# Substitutions in a nanobody against a YbaK domain protein

The target was a YbaK/aminoacyl-tRNA synthetase-associated domain-containing protein from Bacillota.

Target sequence: MRVNNLRAQYIEFNNSFHTFEAAASEVKGSVNEFVKNICMIGEVGQLIVAIVKGEDRVSILRVSKVLNISHPRLITKKEVLEATGYPAGAVPSFGFEAIFLIDKKVTELEFVYTSGGSFNSLVKIHIRELLKANKGVVKRIRE

Starting nanobody (VHH), numbered sequentially along the chain: EVQLVESGGGVVQPGGSLRLSCVASRILSRTSLMAWYRQTPGNQRDWLATISYRGRTKYADSVKGRFTVSRDNAKNTVYLQMNSLRPEDTALYYCRDVVYDYWGQGTLVTVSS

In silico complex, binder last:
Amino acid sequence: MRVNNLRAQYIEFNNSFHTFEAAASEVKGSVNEFVKNICMIGEVGQLIVAIVKGEDRVSILRVSKVLNISHPRLITKKEVLEATGYPAGAVPSFGFEAIFLIDKKVTELEFVYTSGGSFNSLVKIHIRELLKANKGVVKRIRE
Amino acid sequence: EVQLVESGGGVVQPGGSLRLSCVASRILSRTSLMAWYRQTPGNQRDWLATISYRGRTKYADSVKGRFTVSRDNAKNTVYLQMNSLRPEDTALYYCRDVVYDYWGQGTLVTVSS
């Protein structure tokens, strides 16, 4: 994960975590500050990553409308590692080549926690730094 | 911000060919998704073709087999090869960066005897 030119904090823990509640407890933070990274494959093979708050669901219809493309499909677990360089469930919000879409509610936060690339790591990053890192398009993409 | 400039439009007889170019003002990223559209007066822009950075393509049924989209990533340029042109292909042709929704100003293609 590349963080050289970003104001971001990489946080590694001794324990793995598999829920937003567990991860939030480890950083003494709120689940409302957590995002998830939903990976999709578009009609011409492009990797699309939709970033929404942990409480929200991605609307495939809205993603297709934002990009003016046919409905993308969800990425498979086998494809995730090859496409992103990270295991399924541990994909971060930046640091690899993808089309990033960021839900508007996410940008209303000052900072977010996203995966650090493993089941025992997080990255805390300010929204302005995240947008620099991934060149994300801000639109409503949640249901 | 990226500026897109289309060129290569002109007047051609039915059955003829033209090659359009779209030059971007800066290097297009390896995640770029580029598309061609066309528009006749009073109508919406019609999607024609999309090309990924790696060269994978998709075409509208109306142009499949006659039009070919390609790109030269070293020259930061996207092309539309149009063959077997028909009068109904007369339109203003636009290049678009799909991800960031940047459009060129268009290049006019007129197909007439």

All structures and binding outcomes came from computation, not measurement.

## Trial 1: p.Ser32Asn

The CDR1 substitution p.Ser32Asn yielded a predicted tighter binder than the starting design and was carried forward. Neither serine nor the larger asparagine made a persistent contact with the target, so the contacts did not explain the gain.

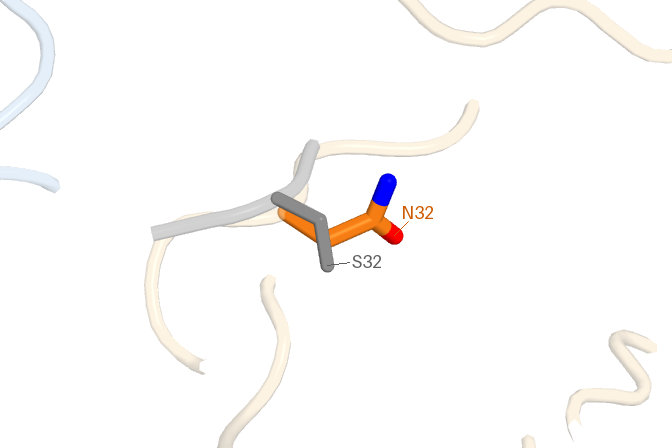
Close-up of p.Ser32Asn, with the old side chain gray and the new one orange; target residues, otherwise blue, are too distant to be drawn. These views use one predicted model apiece and draw its polar contacts as dashes; the discussion ignores those that don't recur across predictions.

## Trial 2: p.Thr31Arg

It seemed that p.Thr31Arg left predicted affinity far lower, and it was dropped. In CDR1, Thr31 had rested against target Glu97 and Ala98, whereas the arginine variant could not be placed reliably. The long side chain may have been difficult to accommodate in this version of the binder.

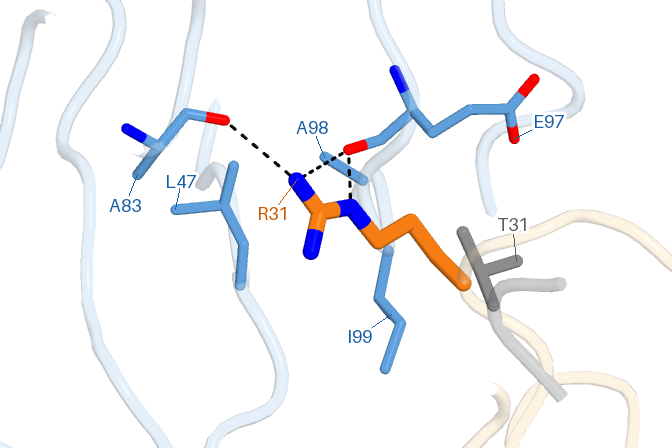
Binder p.Thr31Arg beside target Glu97, Ala98 and Ile99.

## Trial 3: p.Leu33Ser

The p.Leu33Ser variant's computed affinity was far below that of the best design so far, which was retained. Leu33 of CDR1 had only grazed target Val44, Gln46 and Ile69, yet serine left the binding arrangement uncertain. Leucine possibly covered a partly nonpolar patch that a small polar residue could not.

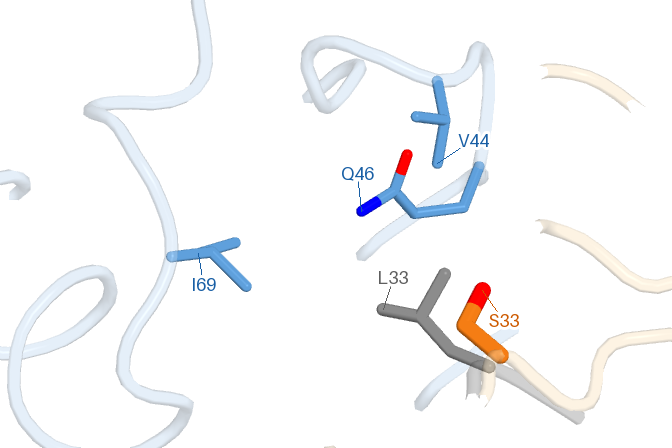
The p.Leu33Ser variant overlaid on the earlier pose, with target Val44, Gln46 and Ile69.

## Trial 4: p.Ser52Asn and p.Thr57Ser

Under p.Ser52Asn and p.Thr57Ser, modelled affinity moved upward, and both CDR2 substitutions were kept. Asn52 preserved serine's packing against target Val44 and added a hydrogen bond to its backbone. Binder position 57 merely brushed Val44 before and after. The longer reach of the amide was a plausible cause, although the substitutions were not separated here.

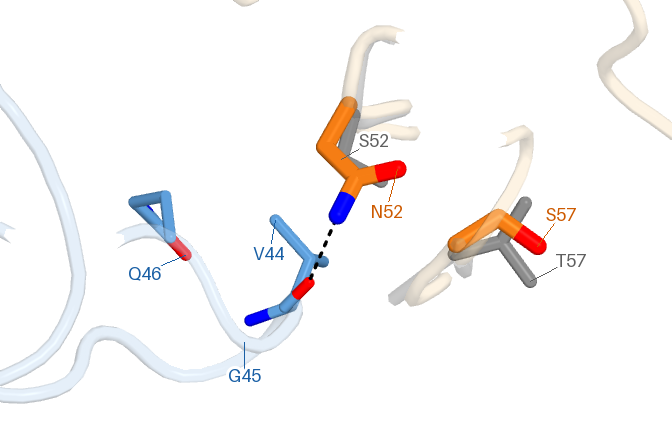
Binder p.Ser52Asn and p.Thr57Ser near target Val44, Gly45 and Gln46.

## Trial 5: p.Thr31Arg

With p.Thr31Arg included, the updated binder was predicted to fall far short of the best design so far, so threonine stayed. Arg31 maintained the packing against target Glu97 and Ala98 and hydrogen-bonded to the Ala98 backbone, while binder Leu33 gained contact with target Ile99. However, binder Arg30 lost its salt bridge to Glu97. That charge pair may have been worth more than the added contacts.

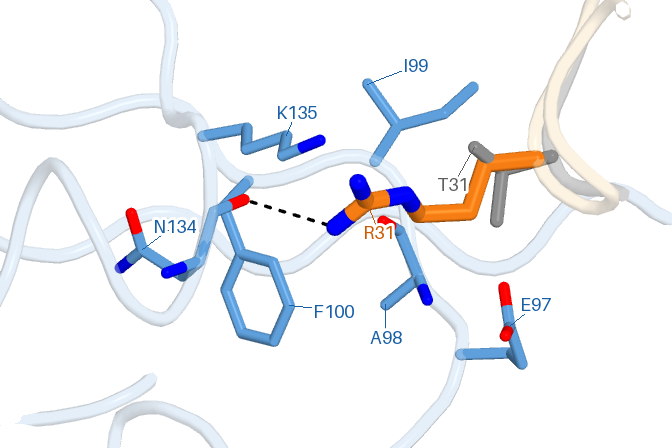
Binder p.Thr31Arg with target Glu97, Ala98, Ile99 and Lys135.

## Trial 6: p.Lys58His and p.Val99Ile

The binder with p.Lys58His and p.Val99Ile was expected to bind much less avidly than the best design so far and was discarded. Lys58 in CDR2 had lain against target Glu43, and Val99 in CDR3 against target Ile99. No dependable arrangement emerged for the variant. A shorter, mostly neutral histidine beside the glutamate, crowding by the added isoleucine, or both could have been responsible.

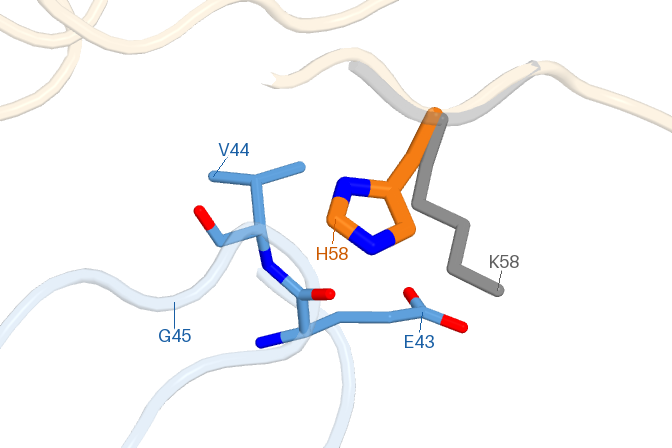
Binder p.Lys58His overlaid on the earlier pose, with target Glu43, Val44 and Gly45.

## Trial 7: p.Asn32Ser and p.Ser57Thr

Applied together, the reversions p.Asn32Ser and p.Ser57Thr yielded a predicted looser binder and were not kept. Binder position 32 still lacked a lasting target contact, and position 57 still skimmed target Val44. The loss agreed with trial 1, but the contacts did not account for it, and the share due to position 57 remained unknown.

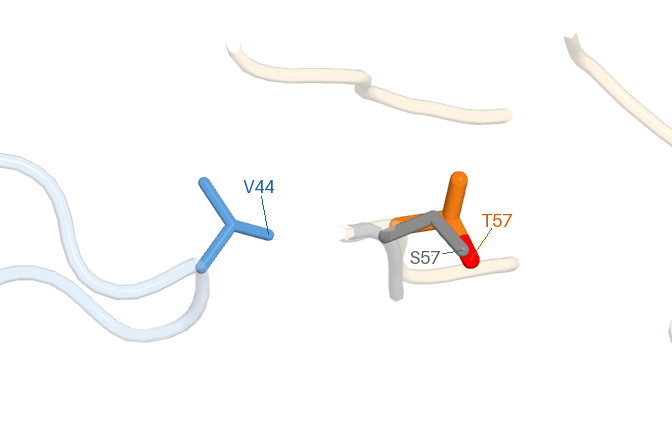
Binder p.Ser57Thr next to target Val44.

## Trial 8: p.Arg56Tyr and p.Arg96Thr

The pair p.Arg56Tyr and p.Arg96Thr appeared to leave computed affinity lower, and both arginines stayed. In CDR2, Tyr56 leaned on target Val44 as arginine had. In CDR3, Arg96 had hydrogen-bonded to the backbone of target Leu67, whereas the shorter threonine made no stable contact. Losing that bond, or the positive charge at position 56 near target Glu43, may have mattered.

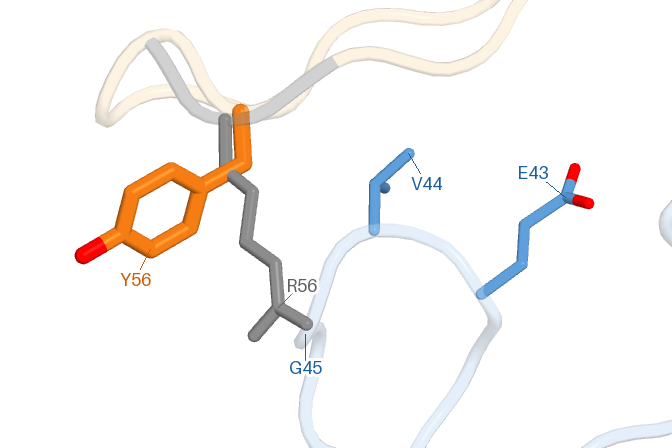
Binder p.Arg56Tyr beside target Glu43, Val44 and Gly45.

## Trial 9: p.Asn52Gly

The p.Asn52Gly variant's predicted affinity was lower than that of the best design so far, and it was set aside. Glycine lost the hydrogen bond to the target Val44 backbone and made only glancing contact there. Binder Thr50 also lost its packing against Val44, although binder Tyr100 gained packing against target Lys135. In this background, the weaker hold on Val44 probably outweighed that gain.

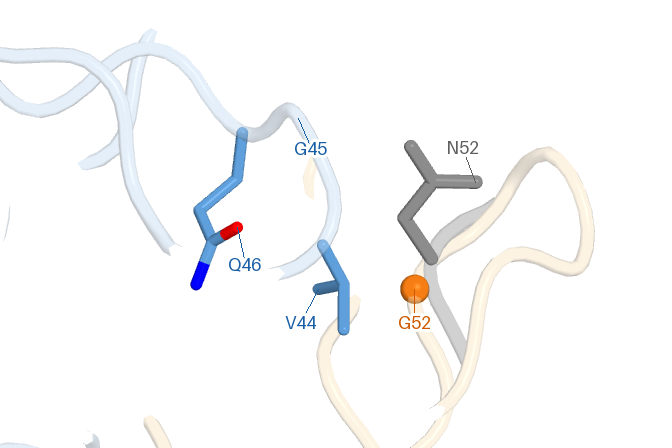
Binder p.Asn52Gly near target Val44, Gly45 and Gln46.

## Trial 10: p.Thr31Arg and p.Asn52Gly

Under p.Thr31Arg and p.Asn52Gly together, modelled affinity rose, and both were carried forward. Where Thr31 had rested against target Glu97 and Ala98, Arg31 formed a salt bridge with Glu97 and lay against target Lys135. Gly52 again gave up the hydrogen bond to target Val44, and binder Thr50 and Tyr100 changed as in trial 9. Binder Arg30 lost its bridge to Glu97, and binder Leu33 its packing against target Gln46.

Each substitution alone had lowered predicted affinity in this same background, so the benefit belonged to the combination. One interpretation was that glycine let the binder settle differently, allowing Arg31 to take over the salt bridge that went unreplaced in trial 5.

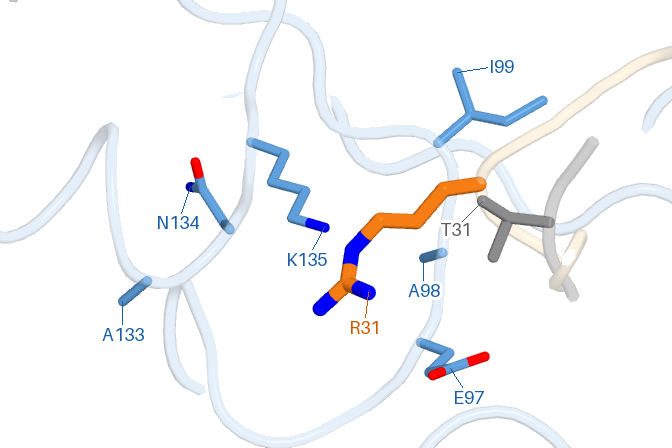
Binder p.Thr31Arg with target Glu97, Ala98, Asn134 and Lys135.

## Trial 11: p.Arg31Val and p.Tyr100Met

With p.Arg31Val and p.Tyr100Met included, the binder was predicted to underperform the best design so far by a wide margin, and neither was kept. Arg31 had paired with target Glu97 and touched Lys135. Tyr100 in CDR3 had hydrogen-bonded to the Lys135 backbone and nestled against target Lys135 and Val137. The variant's placement was unresolved. Removing the charge, the aromatic side chain or both could have caused the loss.

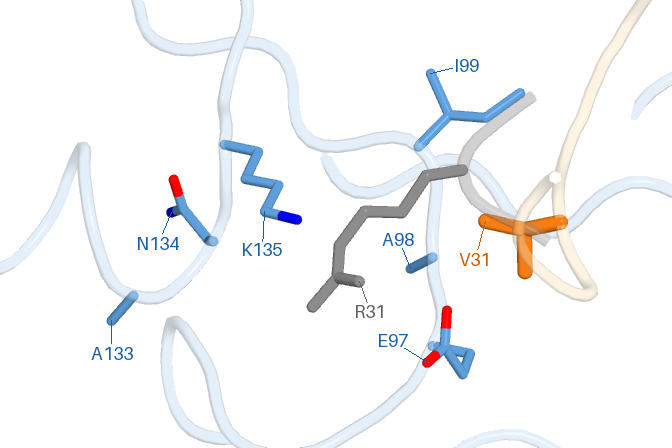
Binder p.Arg31Val with target Glu97, Ala98, Asn134 and Lys135.

## Trial 12: p.Arg30Ile and p.Leu33Trp

The binder with p.Arg30Ile and p.Leu33Trp was expected to bind far less avidly than the best design so far and was dropped. Arg30 had lain along target Glu97, while Leu33 had lightly touched target Val44, Gln46, Ile69 and Ile99. No trustworthy complex was obtained. Isoleucine removed a charge beside an acidic residue and tryptophan may have been too bulky, but their effects could not be distinguished.

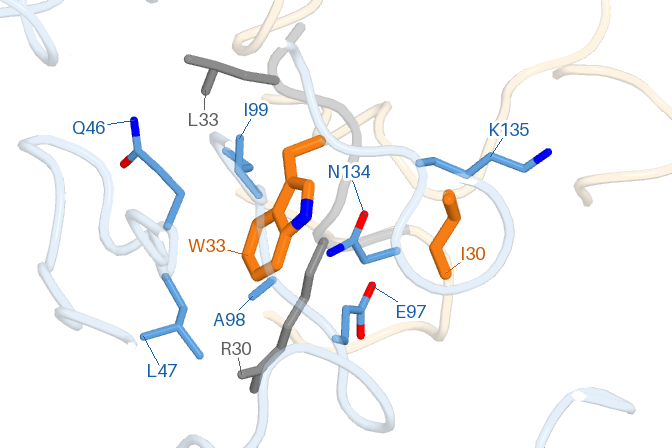
Binder p.Leu33Trp and p.Arg30Ile near target Gln46, Glu97, Ile99 and Lys135.

## Trial 13: p.Arg96Tyr

Applied to this binder, p.Arg96Tyr yielded tighter predicted binding and was retained. By this stage Arg96 no longer held a consistent target contact, and tyrosine made none either. Binder Leu33, however, regained its packing against target Gln46. This suggested an indirect effect, perhaps the aromatic ring supporting the neighbouring binder loops.

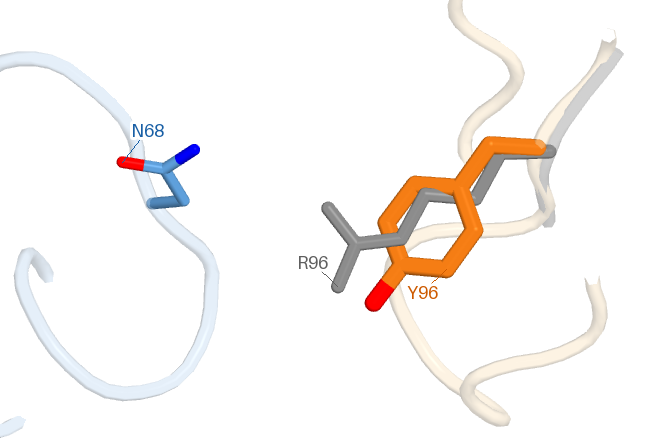
Binder p.Arg96Tyr near target Asn68.

## Trial 14: p.Arg30Asp and p.Thr50Ser

Together, p.Arg30Asp and p.Thr50Ser seemed to leave computed affinity far lower, and both were discarded. Arg30 had rested against target Glu97, whereas Thr50 in CDR2 had scarcely reached target Val44. The variant had no well-defined position on the target. Repulsion between Asp30 and Glu97 was a reasonable explanation, though a contribution from Ser50 could not be excluded.

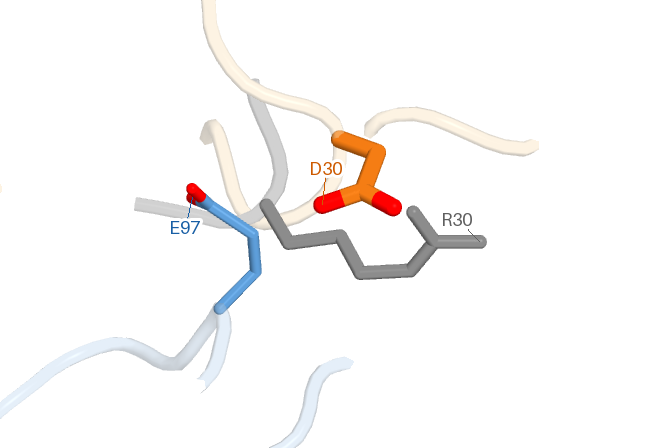
Binder p.Arg30Asp beside target Glu97.

## Trial 15: p.Leu33Tyr

The p.Leu33Tyr variant's modelled affinity was far lower than that of the best design so far, so leucine stayed. Leu33 had sat against target Gln46, and the tyrosine variant gave no reliable binding geometry. Alongside the serine and tryptophan variants, this suggested a site suited to a medium-sized nonpolar side chain, with little room for an aromatic ring.

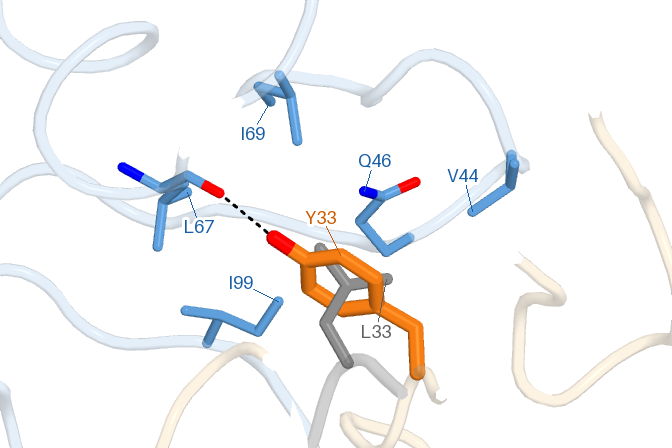
Binder p.Leu33Tyr among target Val44, Gln46, Leu67, Ile69 and Ile99.

## Final design and target preferences

The best design overall came from trial 13 and carried p.Thr31Arg, p.Ser32Asn, p.Ser52Gly, p.Thr57Ser and p.Arg96Tyr relative to the start. Its predicted binding was far better than the starting design's, and its interface was modelled with confidence.

Final sequence: EVQLVESGGGVVQPGGSLRLSCVASRILSRRNLMAWYRQTPGNQRDWLATIGYRGRSKYADSVKGRFTVSRDNAKNTVYLQMNSLRPEDTALYYCYDVVYDYWGQGTLVTVSS

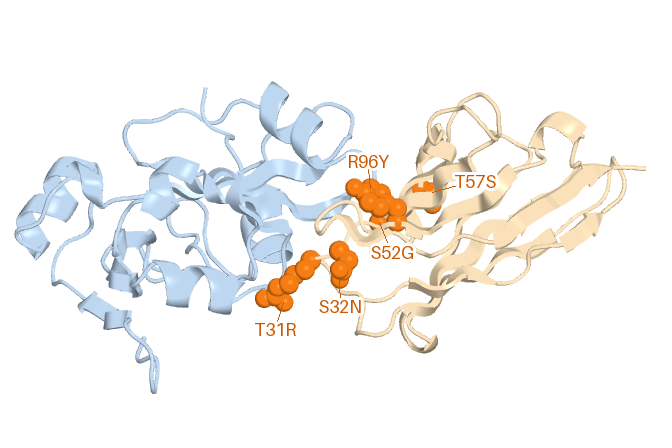
The whole final complex, with the target pale blue, the binder pale orange and the side chains that differ from the start as orange spheres.

The predictions favored positive side chains facing the target's acidic loop residues. Binder Arg30 and Arg31 met target Glu97, with Arg31 supplying the salt bridge. Binder Lys58 paired with target Glu43 and hydrogen-bonded to target Ser70, while binder Arg56 bonded to the Glu43 backbone and covered target Val44.

Elsewhere, the favored design used aliphatic residues for packing: binder Leu33, Val98 and Val99 against target Gln46, Leu67 and Ile99, respectively. Tyrosines supplied hydrogen bonds, from framework Tyr37 to target Asn68 and from binder Tyr100 to the target Lys135 backbone. Tyr37 and Val98 were never varied, and positions 30, 56, 58, 99 and 100 changed only in pairs, so their individual requirements were less certain. Binder Asn32 and Tyr96 were favored without persistent target contacts.

The predictions disfavored serine or large aromatics at binder position 33, and paired substitutions that removed positive charge near either target glutamate. They also disfavored introducing Arg31 or Gly52 alone: these residues improved predicted binding only together.